Student: The target is an RNA polymerase sigma-70 region 2 domain-containing protein from Planctomycetota.

Its sequence is: MGQDQRTLDFLGLFVRHQQEIYAYILTLVPHVNDADDLFQDGMTVMWRKFDQFKPGTNFAAWGIQVIRYLILDYRRNLARSKRVLMEDSLFEALMDRIPTIQDELVARIEALRKCQARLDDRAKRILKMRYEHNTAIEEIASYLKVSRRHVYHILGQINAVLLRCMRRTLAEGSRPI

The starting minibinder is: VLEFLLKAVEKEPSIFGFNLLFIVIEEAEEDDDIDDEEKEETNDIIIRLLFLYEKFLEKIRRR

Backbone model:
Amino acid sequence: MGQDQRTLDFLGLFVRHQQEIYAYILTLVPHVNDADDLFQDGMTVMWRKFDQFKPGTNFAAWGIQVIRYLILDYRRNLARSKRVLMEDSLFEALMDRIPTIQDELVARIEALRKCQARLDDRAKRILKMRYEHNTAIEEIASYLKVSRRHVYHILGQINAVLLRCMRRTLAEGSRPI
Amino acid sequence: VLEFLLKAVEKEPSIFGFNLLFIVIEEAEEDDDIDDEEKEETNDIIIRLLFLYEKFLEKIRRR
């Protein structure tokens, strides 16, 4: 009963960060059932070691370090039954790079959301048709009453504005002066 | 190559596929010698990747 607060603190952090941790596992463990098992085992290990987590630091990064040995152990067990083509040093280097890539992708998504919201209503609608609804170019052309070539021109202009805004947004977020 | 990778990721989304595609896109963004048409295709693929990755992350969040 005296550990209910520890449990609530852990669950709050885990729920907020579980997506990054699960994505990390999925990159390194291509079999979904095995990845799900490792995720559950990872949560158990992280709970047992939660008093080693420094509050105010990056929980997902700490969690990834805690579960590294589970992933390496999974790989070693897989290697005993099958030949593994990748050296351990290369696999470990990949394990270290993946969190950086995922942070970069998340930052780009956040920039995309901000910049998409600043587009005019017509541009927003065209962007949604193309990328959210996967509307065929022919259907977009019919809706706008223009040629296919004209649709590509319009999309090119919207995309140029959007990506320029995203680059500006990312530069402001990553450059302290 | 980019369109092939994107179609593969759309069919079977995986973090490995997203990471690989992102690396290839970063290399394409740095190539100043590509013409305007190739630039527009690369920009389209970047935006398609980001929307697809956002959907994938949302799916993972759900129990």
């Amino acid at each position: 009963m005296g550990q209910d607060q520890r449990t609530l603190d852990f669950l709050g952090l885990f729920v907020r960060h579980q997506q990054e941790i699960y994505a990390y596992i999925l990159t390194l463990v291509p079999h979904v059932n095995d990845a799900d098992d490792l995720f559950q085992d990872g949560m158990t290990v992280m709970w047992r070691k939660f008093d080693q987590f420094k509050p105010g630091t990056n929980f997902a990064a700490w969690g990834i370090q805690v579960i590294r040995y589970l992933i390496l152990d999974y790989r070693r067990n897989l290697a005993r039954s099958k030949r593994v083509l990748m050296e351990d040093s290369l696999f470990e280097a990949l394990m270290d790079r993946i969190p950086t890539i995922q942070d970069e992708l998340v930052a780009r998504i956040e920039a995309l959301r901000k910049c998409q919201a600043r587009l005019d209503d017509r541009a927003k609608r065209i962007l949604k048709m193309r990328y959210e609804h996967n509307t065929a170019i022919e259907e977009i052309a019919s809706y706008l009453k223009v040629s296919r070539r004209h649709v590509y021109h319009i999309l090119g202009q919207i995309n140029a504005v959007l990506l320029r805004c995203m680059r500006r947004t990312l530069a402001e977020g990553s450059r302290p002066i | 190559v980019l369109e092939f990778l994107l179609k593969a990721v759309e069919k079977e989304p995986s973090i490995f596929g997203f990471n690989l595609l992102f690396i290839v896109i970063e290399e394409a963004e740095e190539d100043d010698d590509i013409d305007d048409e190739e630039k527009e295709e690369t920009n389209d693929i970047i935006i398609r990747l980001l929307f697809l990755y956002e959907k994938f992350l949302e799916k993972i969040r759900r129990r």

All structures and binding effects here are predicted by computation, not measured in a laboratory.

What do F16A and I23F do in the binder's second helix?

Tutor: They make a far better predicted binder. Ile23 lay against the target's Ile101, whereas Phe23 reaches Leu90, Ala93, Leu94 and Arg97, a largely hydrophobic patch suited to a ring. Ala16 settles against the target's Leu26 and Thr27, where phenylalanine only grazed Thr27. The binder's Asn19 and Tyr53 also gain hydrogen bonds to Gln102. Either mutation could be responsible, and both enter the parent sequence.

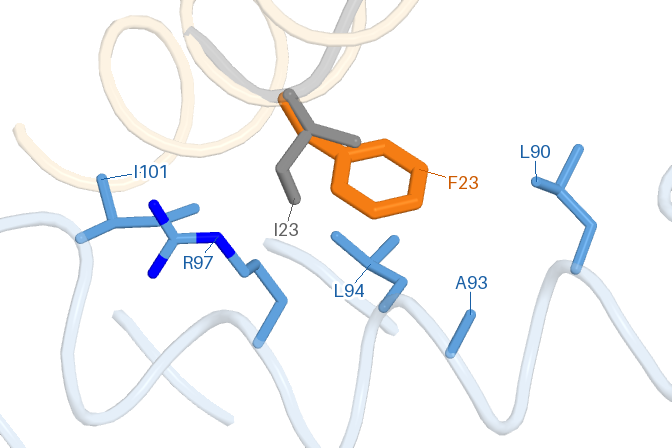
I23F near target Leu90, Ala93, Leu94, Arg97 and Ile101, with the old binder overlaid on the new pose (old side chain gray, new orange, target residues blue). Each close-up shows one of several predicted models, with close polar atoms joined by dashes; some don't hold up in repeat predictions, and the text doesn't count them.

Student: What about A16Y with E58R?

Tutor: This mutant is a much poorer predicted binder. Tyr16 still meets the target's Leu26 and Thr27, but both hydrogen bonds to Gln102 disappear, suggesting that its bulk shifts the binder. In the third helix, Arg58 loses glutamate's faint contact with the target's Arg113.

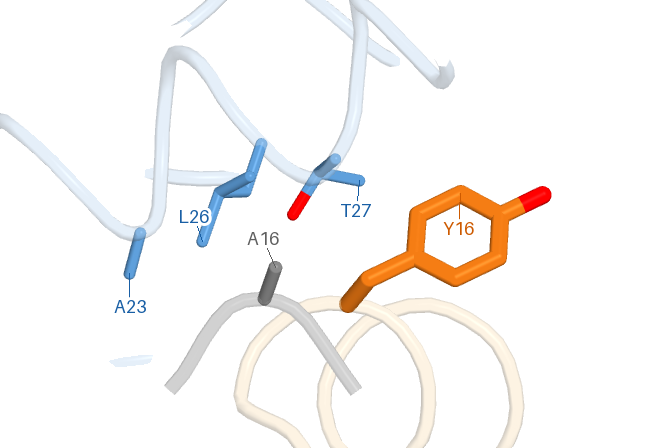
A16Y beside target Ala23, Leu26 and Thr27.

Student: And F22I with R48Q?

Tutor: That is a poorer predicted binder than the parent sequence. Phe22 spans the target's Ile101, Glu104, Leu105 and Arg108; isoleucine reaches only Ile101 and Leu105, and the binder's Glu29 loses its salt bridge to Arg108. Gln48 stays on the target's Tyr131 and removes a positive charge near Arg130, so losing the ring seems the likelier cost.

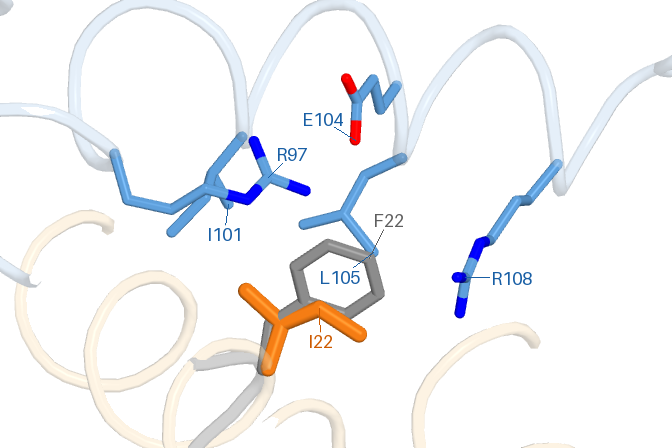
F22I with target Arg97, Ile101, Glu104, Leu105 and Arg108.

Student: How do R48F and E54Y fare in the third helix?

Tutor: They give a far poorer predicted binder. Phe48 keeps the target's Tyr131 and adds Asn134. Tyr54 still lies on Ile109 and Arg113, but without glutamate's salt bridge. The binder's Leu50 leaves Leu112 and Tyr53 leaves Gln102, so the added rings may unsettle the helix's fit.

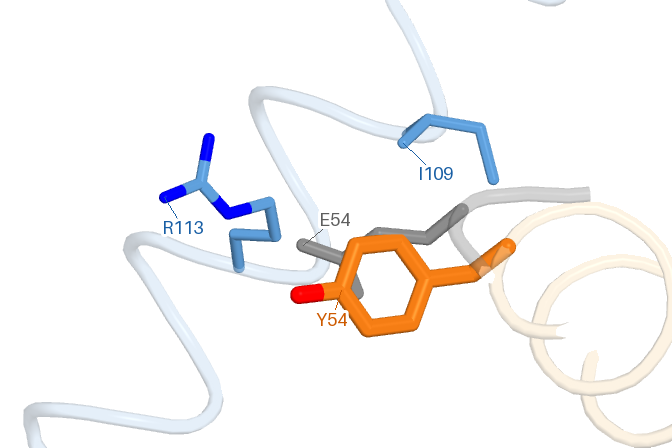
E54Y beside target Ile109 and Arg113.

Student: Suppose we take E54M and E58Q.

Tutor: The mutant is a comparable predicted binder, and the parent sequence stays. Met54 keeps the target's Ile109 but loses the Arg113 salt bridge, while Gln58 has no lasting contact. That bridge appears dispensable, so its loss alone hardly explains the tyrosine result.

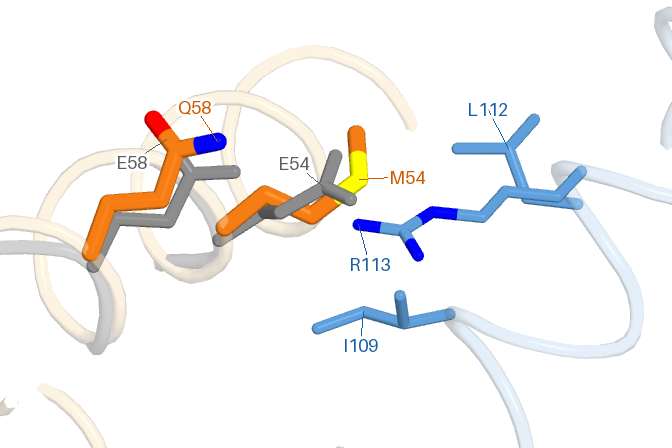
E54M and E58Q near target Ile109, Leu112 and Arg113.

Student: What happens with A16G and L20H?

Tutor: The result is a poorer predicted binder. Gly16 only brushes the target's Leu26 and Thr27, and both hydrogen bonds to Gln102 go. His20, like leucine, makes only glancing contacts. Alanine's methyl group may both fill the space and steady the helix.

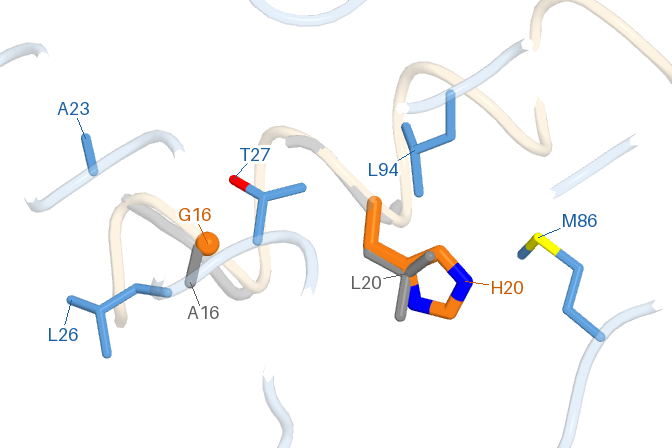
A16G and L20H with target Ala23, Leu26, Thr27, Met86 and Leu94.

Student: And F51H with Y53F?

Tutor: A far poorer predicted binder results, with no reliable placement on the target. In the parent sequence, Phe51 sits among the target's Leu112, Leu127, Tyr131 and Glu132, and Tyr53 against Gln102, Leu105 and Ile109. Smaller, polar histidine plausibly suits those leucines badly, though Phe53 also removes a hydrogen-bonding hydroxyl.

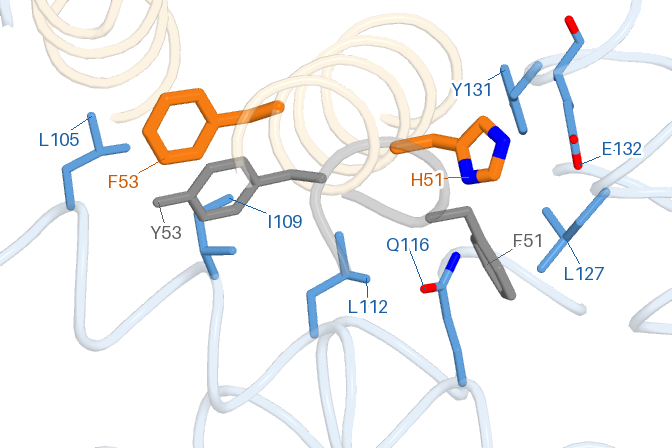
F51H and Y53F with target Leu105, Ile109, Leu112, Gln116, Leu127, Tyr131 and Glu132.

Student: What comes of F23A and E26D?

Tutor: This pair makes a poorer predicted binder. Ala23 in the binder gives up the ring's broad contact, only skimming the target's Leu94 and Ile101. Asp26 preserves glutamate's salt bridge to Arg97, which points to the uncovered hydrophobic patch as the cause.

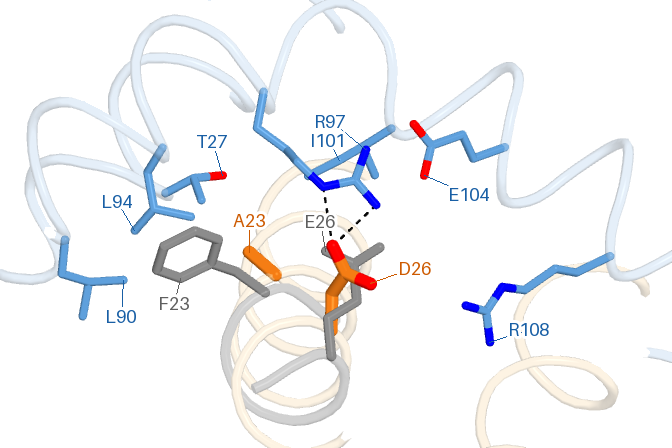
F23A and E26D with target Thr27, Leu90, Leu94, Arg97, Ile101, Glu104 and Arg108.

Student: How about V24F with Y53F?

Tutor: It is a better predicted binder, and both mutations join the parent sequence. Val24 had no steady partner, but Phe24 reaches the target's Met86 and Leu90, extending the hydrophobic contact beside Phe23. Phe53 loses its hydrogen bond yet still rests on Gln102, Leu105 and Ile109. Since Y53F is tolerated here, F51H probably caused the earlier loss of placement.

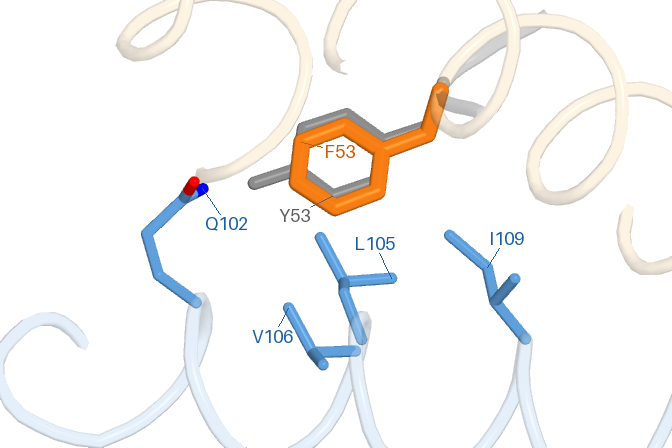
Y53F with target Gln102, Leu105, Val106 and Ile109.

Student: What do I47G and L50A do?

Tutor: They yield a much poorer predicted binder, whose position on the target is uncertain. Ile47 covered the target's Tyr131, Leu162 and Leu163, and Leu50 covered Arg108, Ile109 and Leu112. Shrinking both presumably hollows out the third helix's hydrophobic face, though their shares cannot be separated.

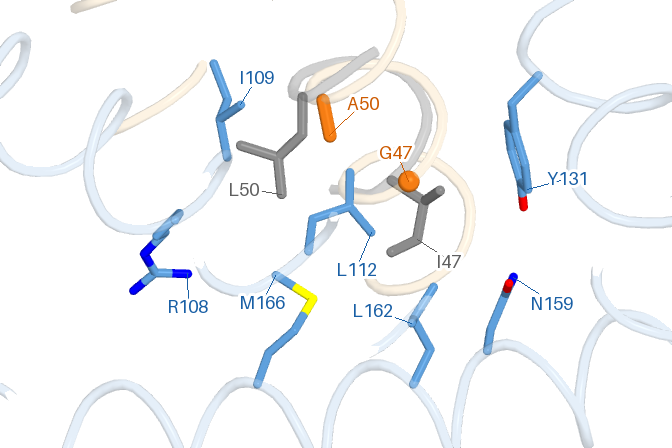
I47G and L50A, overlaid on the parent sequence's pose, with target Arg108, Ile109, Leu112, Tyr131, Asn159, Leu162 and Met166.

Student: And E26R with F53M?

Tutor: That mutant is a poorer predicted binder. Arg26 trades the salt bridge with the target's Arg97 for one with Glu104, but brings positive charge near both Arg97 and Arg108. Met53 keeps Leu105 and Ile109 while losing Gln102. Either change could contribute.

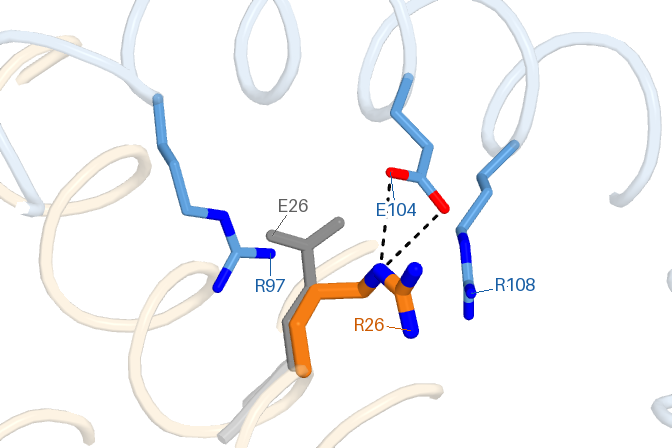
E26R among target Arg97, Glu104 and Arg108.

Student: What about E3K and F22Y?

Tutor: It is neither a better nor a poorer predicted binder, so neither is kept. Position 3, in the first helix, has no steady target contact either way. Tyr22 retains phenylalanine's partners and hydrogen-bonds to the target's Glu104 and Arg108, perhaps only replacing bonds they would make with water.

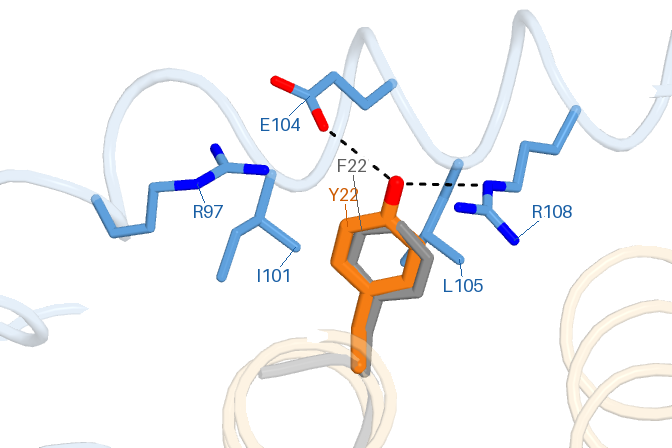
F22Y with target Arg97, Ile101, Glu104, Leu105 and Arg108.

Student: How does A16G do alongside F53Y?

Tutor: Together they make a poorer predicted binder. Gly16 again loses alanine's close fit against the target's Leu26 and Thr27. Tyr53 keeps Leu105 and Ile109 but slips off Gln102, without recovering its old hydrogen bond.

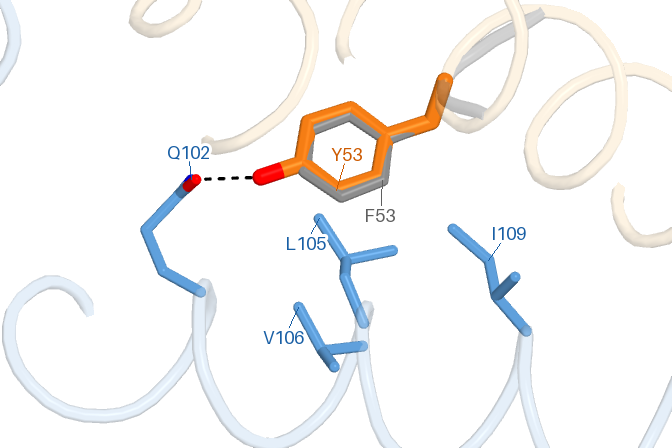
F53Y with target Gln102, Leu105, Val106 and Ile109.

Student: And N19Y with F53Y?

Tutor: This too is a poorer predicted binder. Asn19 hydrogen-bonds to the target's Thr27 and Gln102, linking two helices. Tyr19 keeps the Gln102 bond and adds contact with Ile98 and Leu105, but abandons Thr27. Tyr53 again leaves Gln102, and the binder's Phe24 loses Met86.

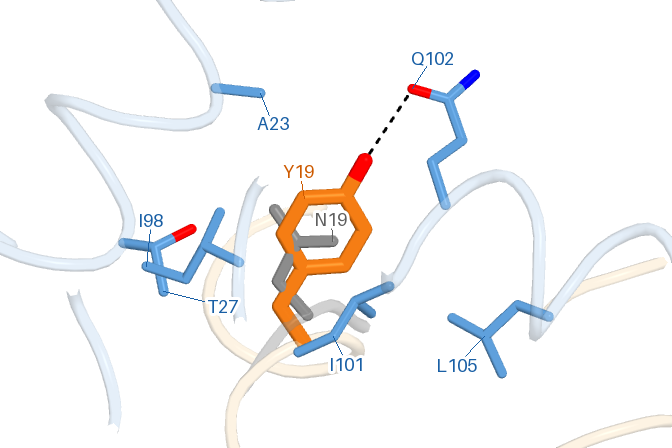
N19Y with target Ala23, Thr27, Ile98, Ile101, Gln102 and Leu105.

Student: What follows from D44K and E54G in the third helix?

Tutor: A far poorer predicted binder. Asp44 forms a salt bridge with the target's Arg130 and a hydrogen bond with Tyr131; lysine loses both and only grazes Asn159. Gly54 largely lets go of Ile109 and Arg113, and may loosen the helix.

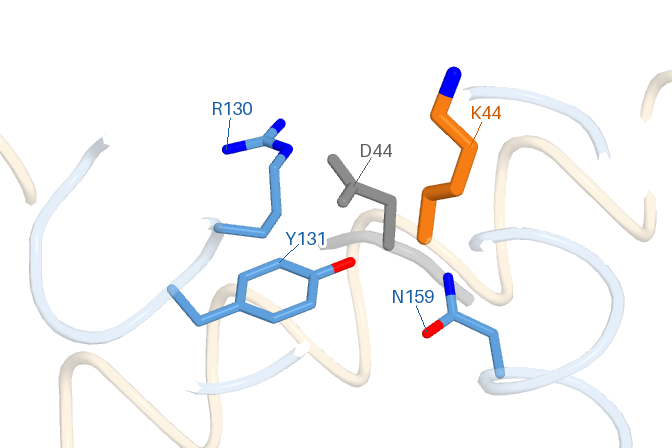
D44K near target Arg130, Tyr131 and Asn159.

Student: Suppose N19Y is paired with F22Y.

Tutor: The pair gives a poorer predicted binder. Tyr22 again bonds to the target's Glu104 and Arg108, while Tyr19 again forfeits Thr27. The binder's Ile15 and Phe53 also leave Gln102. F22Y appeared harmless earlier, so N19Y is the likely cause, perhaps through crowding.

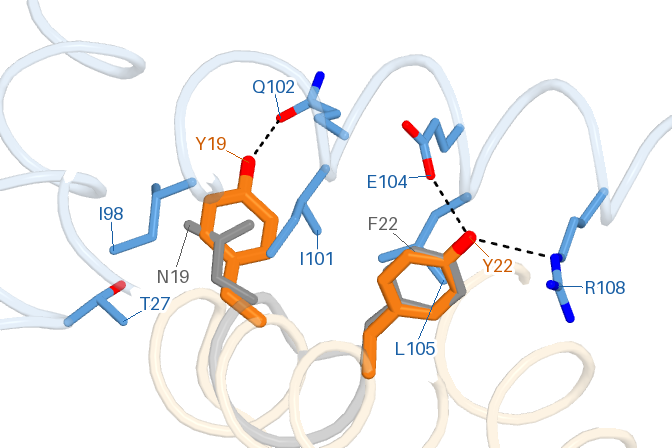
F22Y and N19Y with target Thr27, Ile98, Ile101, Gln102, Glu104, Leu105 and Arg108.

Student: And E26K with D44L?

Tutor: They produce a much poorer predicted binder. Lys26 swaps the target's Arg97 for Glu104 and sits near the like-charged Arg108. Leu44 rests on Asn159, losing the bonds to Arg130 and Tyr131. Both mutants lacking Asp44 fall sharply, suggesting it matters, though each has a second mutation.

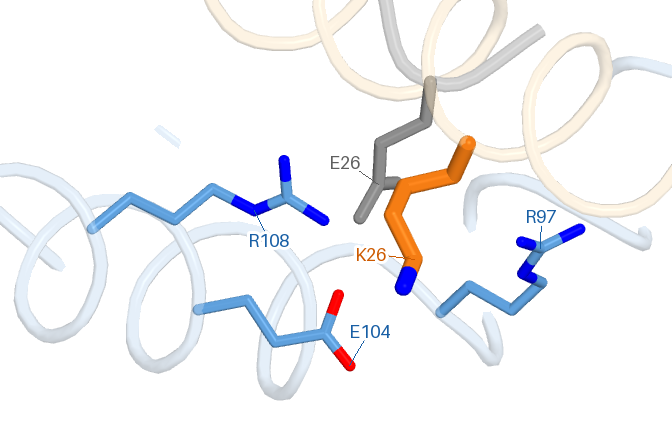
E26K among target Arg97, Glu104 and Arg108.

Student: What about A16I and F51Y?

Tutor: That is a far poorer predicted binder. Ile16 keeps the target's Leu26 and Thr27, but the binder's Asn19 loses both hydrogen bonds, echoing the disruption seen with Tyr16. Tyr51 gains a hydrogen bond to the target's Gln116 but loses Leu127. Either added bulk could be to blame.

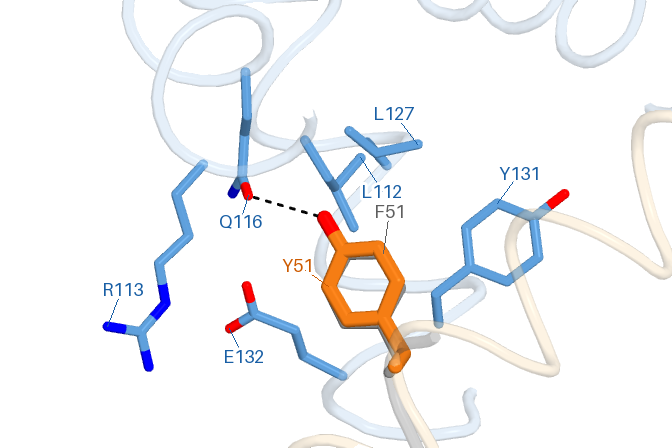
F51Y with target Leu112, Arg113, Gln116, Leu127, Tyr131 and Glu132.

Student: Which design comes out best overall?

Tutor: The one carrying F16A, I23F, V24F and Y53F, a far better predicted binder than the start, with a confidently modelled interface.

Its sequence is: VLEFLLKAVEKEPSIAGFNLLFFFIEEAEEDDDIDDEEKEETNDIIIRLLFLFEKFLEKIRRR

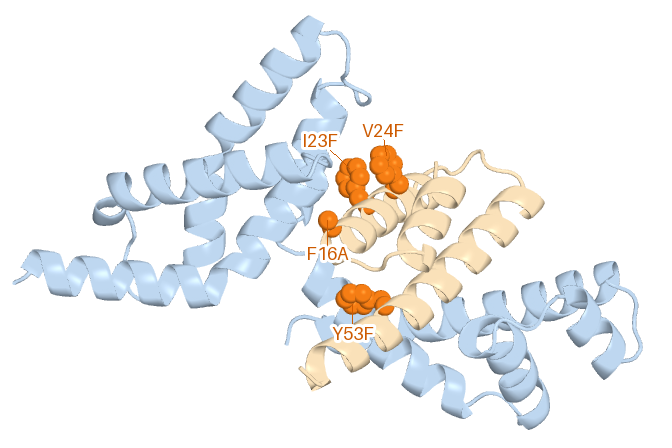
The whole final complex, with the target pale blue, the binder pale orange and side chains that differ from the start as orange spheres.

Student: What does this target want from a binder?

Tutor: Mutations came in pairs, so individual roles are inferred. On the binder's second helix, the predictions favor a ring at 22 over the target's Ile101 and Leu105, and phenylalanines at 23 and 24 on the patch around Leu90. They favor alanine at 16, asparagine at 19 linking the target's Thr27 and Gln102, and an acid at 26 facing Arg97.

On the third helix, they favor Asp44 for the target's Arg130 and Tyr131, and a hydrophobic face of Ile47, Leu50, Phe51 and Phe53. Position 54 accepts glutamate or methionine.

They argue against glycine or bulk at 16 and 54, tyrosine at 19, positive charge at 26, replacing Asp44, polar rings at 51, and shrinking the hydrophobic anchors.